# Antibody Fv mutations against an EthD domain-containing protein

The target is an EthD domain-containing protein from Byssothecium circinans.

Target sequence: MAFNDCDCIREYLARYPSHKVGFVVYRLTYKDDTEWAKFMDHLNAITRKKLERTSDDDLFASIDWSVQDDPSLDGLDTDQVRERFQQWVKDDSAGYDRKAASDVYPRHMACVAVDQSHVDMVLQDISSSDANYRPQAFVQLVSINRREYINDRKRDGYMFPDLRSLFPRIYSLLEAPGWESAYRDCM

Starting Fv, with each chain numbered sequentially: VH: QVQLVQSGAEVKKPGSSVKVSCKASGYAFNRYAIHWVRQAPGQGLEWMGVIEPFNGYTDYNQRFKGRVTITADESTSTAYMELSSLRSEDTAVYYCARVMGRGPILAYWGQGTLVTVSS VL: DIVMTQTPLSLSVTPGQPASISCRSSRSLVNNLGNNELHWYLQKPGQSPQLLIYKASNREIGVPDRFSGSGSGTDFTLKISRVEAEDVGVYYCSQSLELPLTFGQGTKLEIK

The predicted pose of the binder on its target:
Amino acid sequence: MAFNDCDCIREYLARYPSHKVGFVVYRLTYKDDTEWAKFMDHLNAITRKKLERTSDDDLFASIDWSVQDDPSLDGLDTDQVRERFQQWVKDDSAGYDRKAASDVYPRHMACVAVDQSHVDMVLQDISSSDANYRPQAFVQLVSINRREYINDRKRDGYMFPDLRSLFPRIYSLLEAPGWESAYRDCM
Amino acid sequence: QVQLVQSGAEVKKPGSSVKVSCKASGYAFNRYAIHWVRQAPGQGLEWMGVIEPFNGYTDYNQRFKGRVTITADESTSTAYMELSSLRSEDTAVYYCARVMGRGPILAYWGQGTLVTVSS
Amino acid sequence: DIVMTQTPLSLSVTPGQPASISCRSSRSLVNNLGNNELHWYLQKPGQSPQLLIYKASNREIGVPDRFSGSGSGTDFTLKISRVEAEDVGVYYCSQSLELPLTFGQGTKLEIK
């Protein structure tokens, strides 16, 4: 019997029924609120479509991107985003009746950082009328850890997943088997 | 829904080998580590080793190194533990257990396999 | 290896009364993220061990709220607020900070 990415997420939610899933999203560009809204609409549309393919669209209601939308975030680099996320995780952990460790909860393992180049790629993807167009949009996924192991070597703690792979694929791989598997799937 | 079903009890002579199976169901077998733990009669729990099916990594308790081999067959969703050069002290119940997430929190346990080593 | 020491090794309790089991580790079990890598298992008579509490204080699904875990570093406690007949068995603490995984000697809980 084949089990899909959503089965891992459902196992988590069975232990933590009140928890949300999905990555915290950091908005790093404040050029245009309409462009931002199109980015978020597209993220949600892709995610819903992926869940529908496996008849898991009920999980969409459990997703909370918890968008960090503050002009002070404009242009932050990866390390600055990581510092904000580490604090966000501390605050979020304090609010839960049953704490989840970072090694079982992907929402606490990594966050999404979105700059203007990522928004621009989504705008390009949604504007194409060519039937042969291949979507190209991606985002930065930032680990809570500065470094992560790949093949027993420490590498910088970030990757660039296609938007189409972000959830449930990359999200579930962070829970099990972990960062290296998600990184390899991303490449 | 996660289940680990182990092979049946075995009676073995000293010097022989035993191979215990652990068939997994209800989850994506390749994603989660399987640990092996044994319990001699009237005694506590002793960790033997681990396999990570997703990358083939194994590690063993050094007191068993050279006698224990842990393998996994993804096509049948089955993990195996083989203990060689059996001694009477190896008489125990052998358990397989699946981790929660990627950390070694043993959330799901097989029913155990009694291995009796006697002359 | 990290040595895990439980006290008491045996405990006889009148139904409805509280019980408390202590577990000490030879080294701090706090990992680099601030979590305690300490877990509690119950082995009921004739059964496999089952996870009760993980990361010192988190109840596994299906575990009644009369079970609670506390402690940090090297000293940990499992408490049962009101013992019931179904709680009989052997309780083990375990560490997962490093391999080999190691367990306490066990605490046998009996009903008077």
């Amino acid at each position: 019997m084949a089990f899909n990415d959503c089965d891992c997420i459902r196992e988590y939610l069975a232990r933590y029924p009140s928890h949300k899933v999905g990555f915290v999203v950091y908005r790093l560009t404040y050029k245009d609120d309409t462009e931002w809204a199109k980015f978020m609409d597209h993220l949600n549309a892709i995610t819903r479509k992926k869940l529908e393919r496996t008849s898991d669209d009920d999980l969409f209601a459990s997703i909370d991107w918890s968008v960090q939308d503050d002009p002070s975030l404009d242009g932050l680099d990866t390390d600055q985003v990581r510092e904000r996320f580490q604090q966000w995780v501390k605050d979020d952990s304090a609010g839960y009746d049953r704490k989840a460790a970072s090694d079982v909860y992907p929402r606490h393992m990594a966050c999404v950082a979105v700059d203007q180049s990522h928004v621009d790629m989504v705008l390009q993807d949604i504007s194409s009328s060519d039937a042969n167009y291949r979507p190209q949009a991606f985002v930065q996924l930032v680990s809570i850890n500065r470094r992560e192991y790949i093949n027993d070597r420490k590498r910088d703690g970030y990757m660039f997943p296609d938007l189409r792979s972000l959830f449930p694929r990359i999200y579930s791989l962070l829970e099990a088997p972990g960062w290296e598997s998600a990184y390899r799937d991303c490449m | 829904q996660v289940q680990l079903v182990q092979s049946g009890a075995e009676v073995k002579k000293p010097g022989s080998s035993v191979k215990v199976s652990c068939k997994a169901s209800g989850y994506a077998f390749n994603r989660y580590a399987i640990h092996w733990v044994r319990q001699a009669p009237g005694q506590g729990l002793e960790w033997m080793g681990v396999i990570e099916p997703f990358n083939g990594y194994t590690d063993y308790n050094q007191r068993f190194k050279g006698r224990v081999t842990i393998t996994a067959d993804e096509s049948t969703s089955t993990a195996y533990m083989e203990l060689s050069s059996l001694r009477s002290e190896d008489t125990a119940v052998y358990y397989c257990a699946r981790v929660m997430g990627r950390g070694p929190i043993l959330a799901y346990w097989g029913q155990g396999t009694l291995v009796t080593v006697s002359s | 290896d990290i040595v895990m020491t439980q006290t008491p090794l045996s405990l006889s309790v009148t139904p409805g009364q509280p019980a408390s089991i202590s577990c000490r580790s030879s080294r701090s079990l706090v990992n680099n993220l601030g979590n305690n890598e300490l877990h509690w298992y119950l082995q009921k008579p004739g059964q496999s061990p089952q996870l009760l509490i993980y990361k010192a204080s988190n109840r596994e699904i299906g575990v009644p709220d009369r079970f609670s875990g506390s402690g940090s570093g090297t000293d940990f406690t499992l408490k049962i607020s009101r013992v019931e007949a179904e709680d009989v068995g052997v309780y083990y603490c375990s560490q997962s900070l490093e391999l080999p995984l190691t367990f306490g000697q066990g605490t046998k809980l009996e009903i008077k």

All structures and outcomes here are computed predictions, and none has been checked by experiment.

## Heavy-chain CDRs and light-chain CDR-L2

Round 1 makes heavy-chain G26W in CDR-H1, where the glycine only grazes target Phe3. The variant is predicted to engage the target about as strongly as the parent, the best design so far, which is retained. The tryptophan packs against Phe3, but heavy-chain Arg31 loses contact with target Pro177, so the changes may cancel.

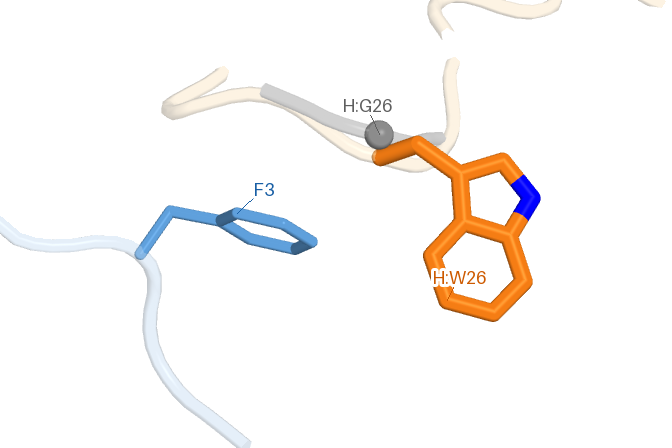
Heavy-chain G26W beside target Phe3, with the old side chain gray, the new one orange and target residues blue. Here and below, any dashes link polar atoms that lie close in one sampled model; the description keeps to bonds found in a majority of the models.

Round 2 combines heavy-chain G26F, R31W, A107H and Y108H. Gly26 and Ala107 skim target Phe3 and Arg15, respectively, while Tyr108 hydrogen-bonds to target Glu11 and Arg15. Arg31 forms a salt bridge with target Asp5, hydrogen-bonds to Ser172 and the Ala176 backbone, and packs against Cys8 and Leu173. Introduce all four and what you get is a steep decline in predicted binding. No reliable pose emerges. Losing Arg31's polar network is a plausible cause, though no mutation is isolated.

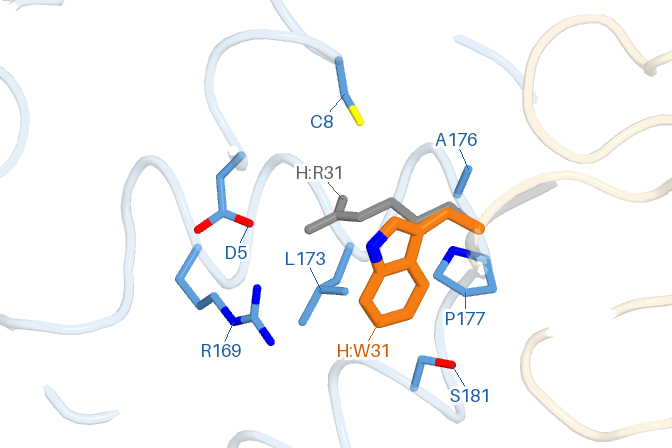
Heavy-chain R31W laid onto the parent's pose, near target Asp5, Cys8, Leu173 and Ala176.

Round 3 tries heavy-chain G26K and Y32E with light-chain R59Y and I61L. Gly26 lies by target Phe3, and Tyr32 packs on target Cys8 and Ala176 and hydrogen-bonds to Glu175. Arg59 makes a backbone hydrogen bond with target Arg98, and Ile61 rests on target Ala14 and Arg15. If these are introduced, binding is expected to weaken sharply. The pose becomes uncertain. A glutamate near target Glu11 and Glu175 could be repelled, but the other mutations may contribute.

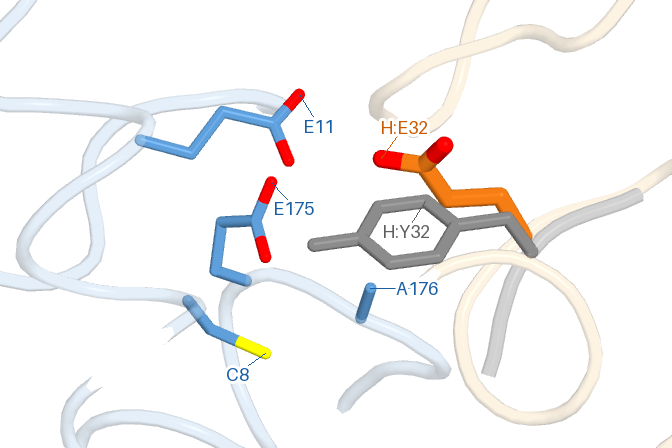
Heavy-chain Y32E laid onto the parent's pose, among target Cys8, Glu11, Glu175 and Ala176.

Round 4 makes heavy-chain R98N, replacing a CDR-H3 arginine that forms a salt bridge with target Glu11. With R98N, predicted affinity falls a long way. The model cannot place the binder with confidence. Asparagine is short and neutral, so the missing charge pair is the likely reason.

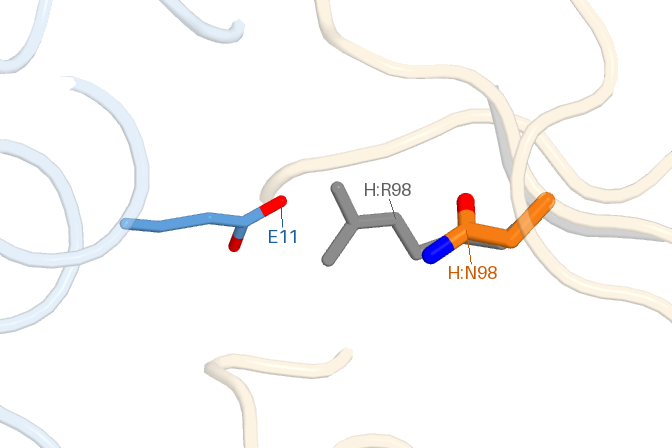
Heavy-chain R98N laid onto the parent's pose, opposite target Glu11.

Round 5 makes light-chain E60Y in CDR-L2, where the glutamate pairs with target Arg15. This variant is predicted to engage the target far less strongly than the parent. It has no dependable pose, probably because tyrosine adds bulk and removes the complementary charge.

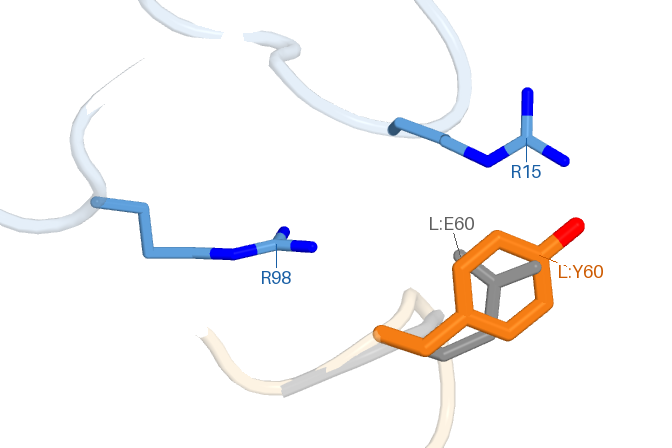
Light-chain E60Y laid onto the parent's pose, near target Arg15 and Arg98.

Round 6 makes heavy-chain F54K in CDR-H2, whose phenylalanine lies against target Pro177. Introduce F54K and the model shows essentially no shift in binding, so the parent stays. The lysine packs on target Pro177 and Ser181, while heavy-chain Arg31 loses Pro177. The new positive charge sits close to target Arg169, which may offset the added packing.

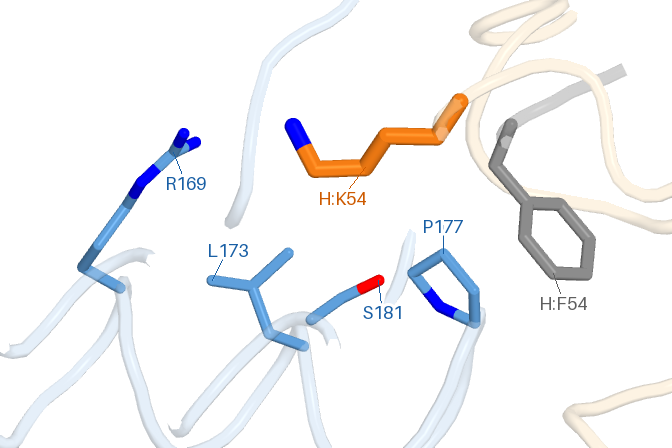
Heavy-chain F54K with target Arg169, Leu173, Pro177 and Ser181.

Round 7 combines heavy-chain G26T, R31I, G101P and R102K. Gly26 brushes target Phe3, and Arg31 holds its network around target Asp5 and Ser172. In CDR-H3, Gly101 lightly touches target Asp103, Val104, Glu175 and Ala176, while Arg102 packs on target Met109 and bonds backbone to backbone with Glu175. If all four are introduced, modelled binding weakens greatly. No convincing pose remains. Isoleucine cannot reproduce Arg31's polar contacts and proline may distort the loop, but these effects cannot be separated.

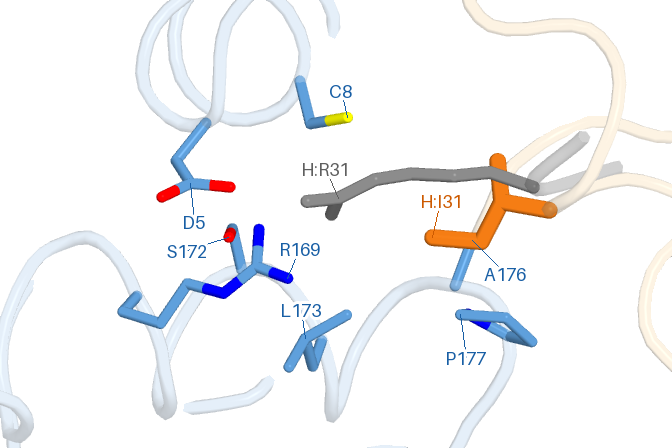
Heavy-chain R31I laid onto the parent's pose, near target Asp5, Cys8, Ser172 and Leu173.

## Around the target's Lys99–Val104 loop and Arg15

Round 8 makes light-chain N58Y in CDR-L2, where the asparagine hardly reaches target Lys99. With N58Y, predicted affinity rises, and this variant becomes the parent. The tyrosine lies against target Lys99, Ala100 and Ala101, and light-chain Tyr54 gains packing on target Val104. A broad ring probably covers this loop's nonpolar surface better, outweighing the contacts that heavy-chain Arg31 loses with Pro177 and light-chain Ile61 with Ala14.

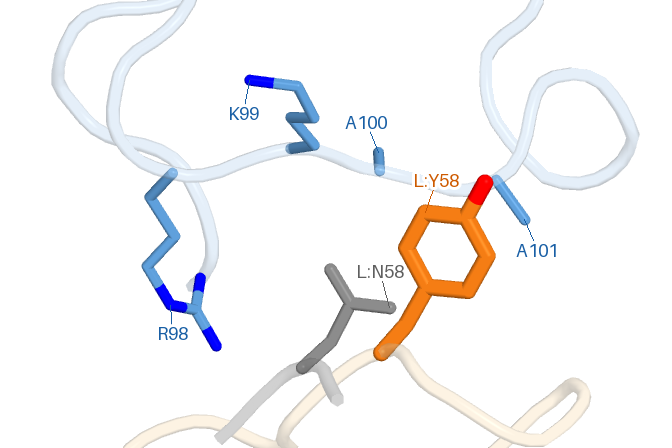
Light-chain N58Y beside target Lys99, Ala100 and Ala101.

Round 9 makes heavy-chain G101S, at a glycine that in this parent has a backbone hydrogen bond with target Glu175. The variant is predicted to engage the target more strongly than the parent and replaces it. Serine packs against target Val104 and Glu175, while heavy-chain Tyr32 gives up its packing on Glu175. The small side chain seems to fill spare room.

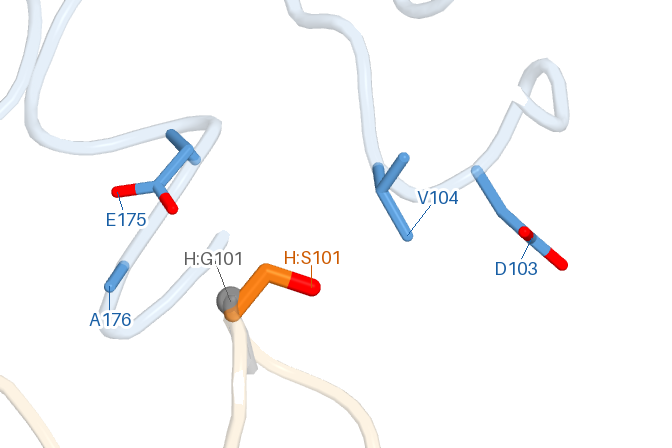
Heavy-chain G101S with target Asp103, Val104, Glu175 and Ala176.

Round 10 makes light-chain Y58G, removing the ring that covers target Lys99 through Ala101. Introduce Y58G and what you get is a decline in predicted binding. Glycine makes no lasting contact, and gains elsewhere, including a hydrogen bond from heavy-chain Arg102 to the target Asp103 backbone, apparently fail to compensate. This supports the value of the ring, which stays.

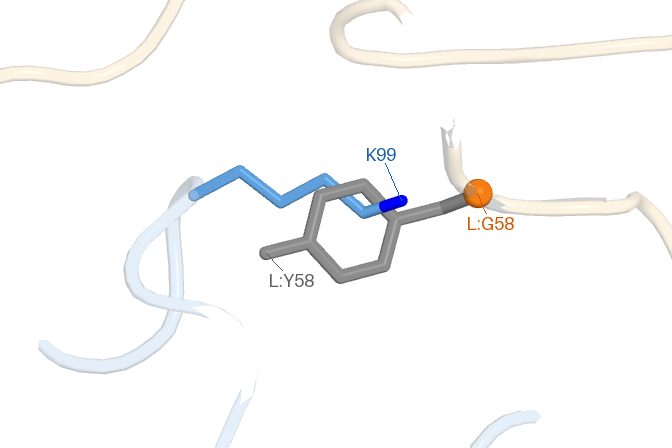
Light-chain Y58G near target Lys99, with the parent laid onto the variant's pose.

Round 11 makes light-chain E60N, at the salt bridge with target Arg15. If E60N is introduced, binding is expected to weaken, so the glutamate is kept. Asparagine still hydrogen-bonds to Arg15, and CDR-H3 rearranges its bonds to target Glu175. The retained hydrogen bond may explain why the loss is milder than with tyrosine, but both results suggest that the charge matters.

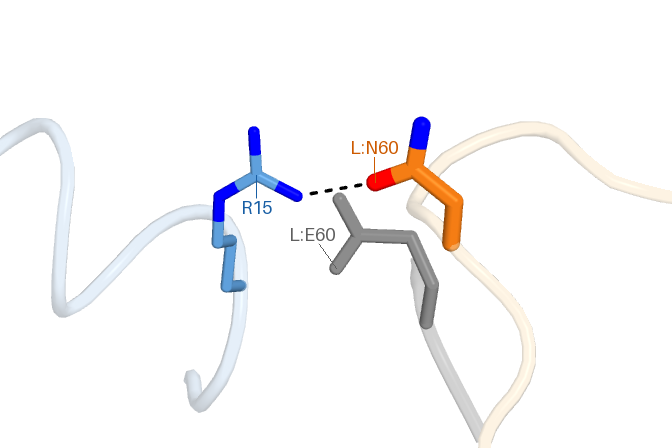
Light-chain E60N facing target Arg15.

## The target's N-terminal and C-terminal patches

Round 12 combines heavy-chain Y27R, F54Y, Y57E and R102K. Tyr27 grazes target Phe3 and Glu11, Phe54 rests on target Pro177, and Tyr57 has no consistent contact. Arg102 now packs on target Gly178 and keeps its backbone bond with Glu175. With these mutations, predicted affinity rises, and all four carry forward.

Arg27 forms a salt bridge with target Asp7 and a backbone hydrogen bond with Asn4, which heavy-chain Asn30 and Arg31 now also engage. Tyr54 hydrogen-bonds to target Arg169 and packs on Leu173, Pro177 and Ser181. Lys102 keeps the backbone bond and packs on target Met109, Pro177 and Gly178, while Glu57 stays out of contact. The added polar partners and packing plausibly help, but no single mutation can be credited.

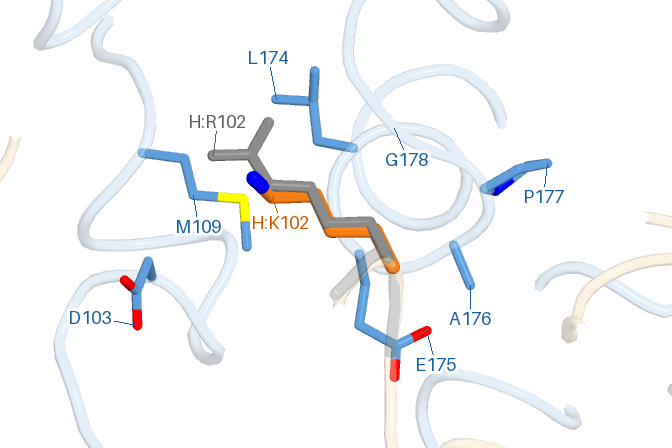
Heavy-chain R102K with target Met109, Glu175, Pro177 and Gly178.

Round 13 tries heavy-chain Y54D, R98D and K102F with light-chain Y54I. Heavy-chain Tyr54 and Lys102 make the contacts just described, and Arg98 pairs with target Glu11. Light-chain Tyr54, a framework residue, hydrogen-bonds to target Tyr16. The variant is predicted to engage the target much less strongly than the parent. Its pose is unresolved. Placing aspartate opposite Glu11 is one likely cause among several.

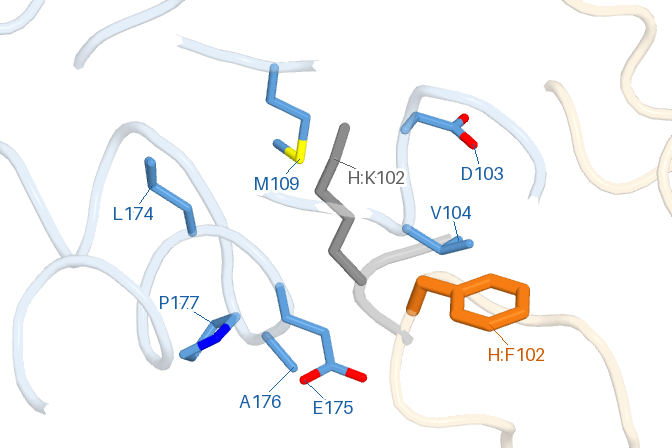
Heavy-chain K102F near target Val104, Met109, Glu175 and Pro177.

Round 14 makes heavy-chain R98F alone, at the salt bridge with target Glu11. Introduce R98F and the result is a decline in computed binding. Phenylalanine finds no stable contact. Heavy-chain Arg27 switches to Glu11, giving up its bonds with target Asp7 and Asn4, and heavy-chain Asn30 also loses Asn4. As with R98N, Glu11 appears to need a positive partner, and borrowing one costs other contacts.

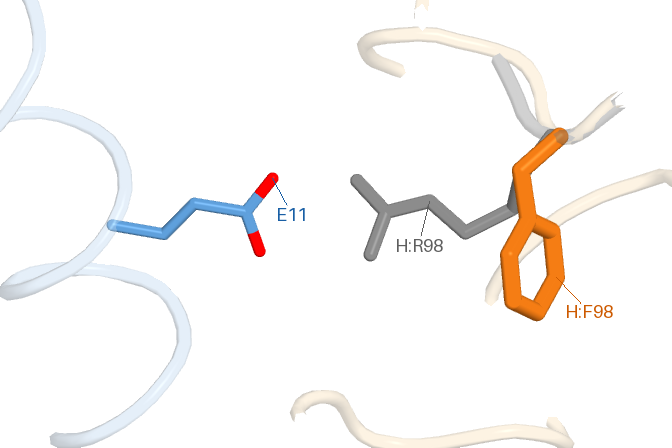
Heavy-chain R98F opposite target Glu11.

Round 15 combines heavy-chain N30R with light-chain N31H, N32V and E60L. Heavy-chain Asn30 hydrogen-bonds to target Asn4. Light-chain Asn31 hydrogen-bonds to target Asp103, Asn32 skims target Asn145, and Glu60 pairs with target Arg15. If these are introduced, predicted binding weakens drastically. The model settles on no trustworthy pose. Losing Glu60 fits the earlier results, though the other mutations may share the blame.

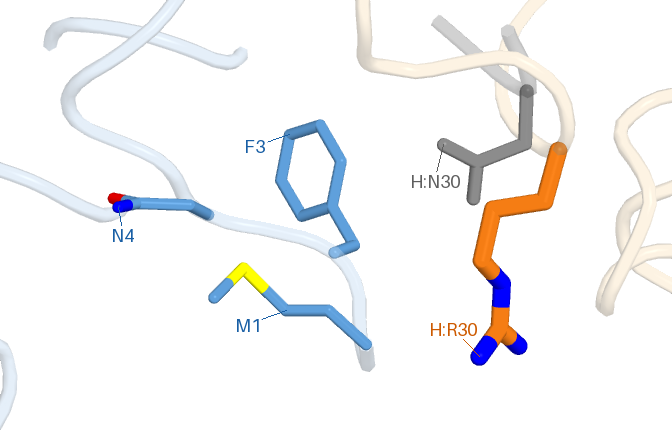
Heavy-chain N30R laid onto the parent's pose, near target Met1, Phe3 and Asn4.

## The whole interface

The best design comes from round 12 and carries heavy-chain Y27R, F54Y, Y57E, G101S and R102K with light-chain N58Y. It has a confidently modelled interface and is predicted to bind far better than the starting Fv.

Its sequence: VH: QVQLVQSGAEVKKPGSSVKVSCKASGRAFNRYAIHWVRQAPGQGLEWMGVIEPYNGETDYNQRFKGRVTITADESTSTAYMELSSLRSEDTAVYYCARVMSKGPILAYWGQGTLVTVSS VL: DIVMTQTPLSLSVTPGQPASISCRSSRSLVNNLGNNELHWYLQKPGQSPQLLIYKASYREIGVPDRFSGSGSGTDFTLKISRVEAEDVGVYYCSQSLELPLTFGQGTKLEIK

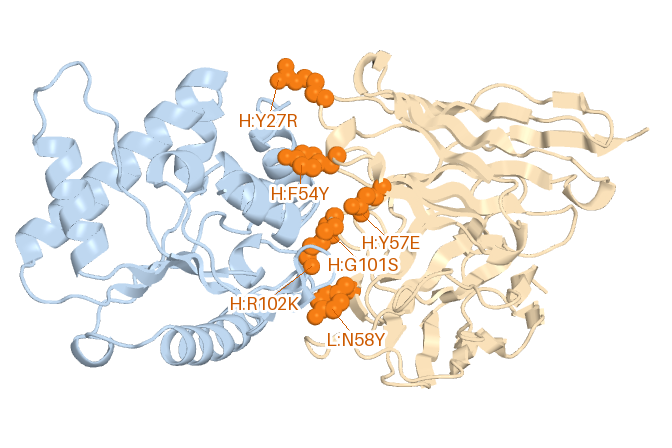
The final complex, with the target pale blue, the binder pale orange and side chains that differ from the start as orange spheres.

The predictions favor complementary charges at two positions: arginine at heavy-chain 98 for target Glu11, and glutamate at light-chain 60 for target Arg15. They also favor tyrosine at light-chain 58 over the target's Lys99–Ala101 stretch, and a small serine at heavy-chain 101 against target Glu175.

Heavy-chain Arg27, Tyr54 and Lys102 are favored as part of a group, supplying a charge for target Asp7, a hydrogen bond for Arg169 and packing around Pro177. Heavy-chain Arg31, Tyr32 and Tyr108 make central polar contacts and look worth keeping, although they were changed only in combinations.

Extra bulk at heavy-chain 26 or lysine at heavy-chain 54 brings no clear predicted gain. Above all, the predictions argue against stripping the ring from light-chain 58 or replacing the partner of target Glu11 or Arg15 with a neutral residue.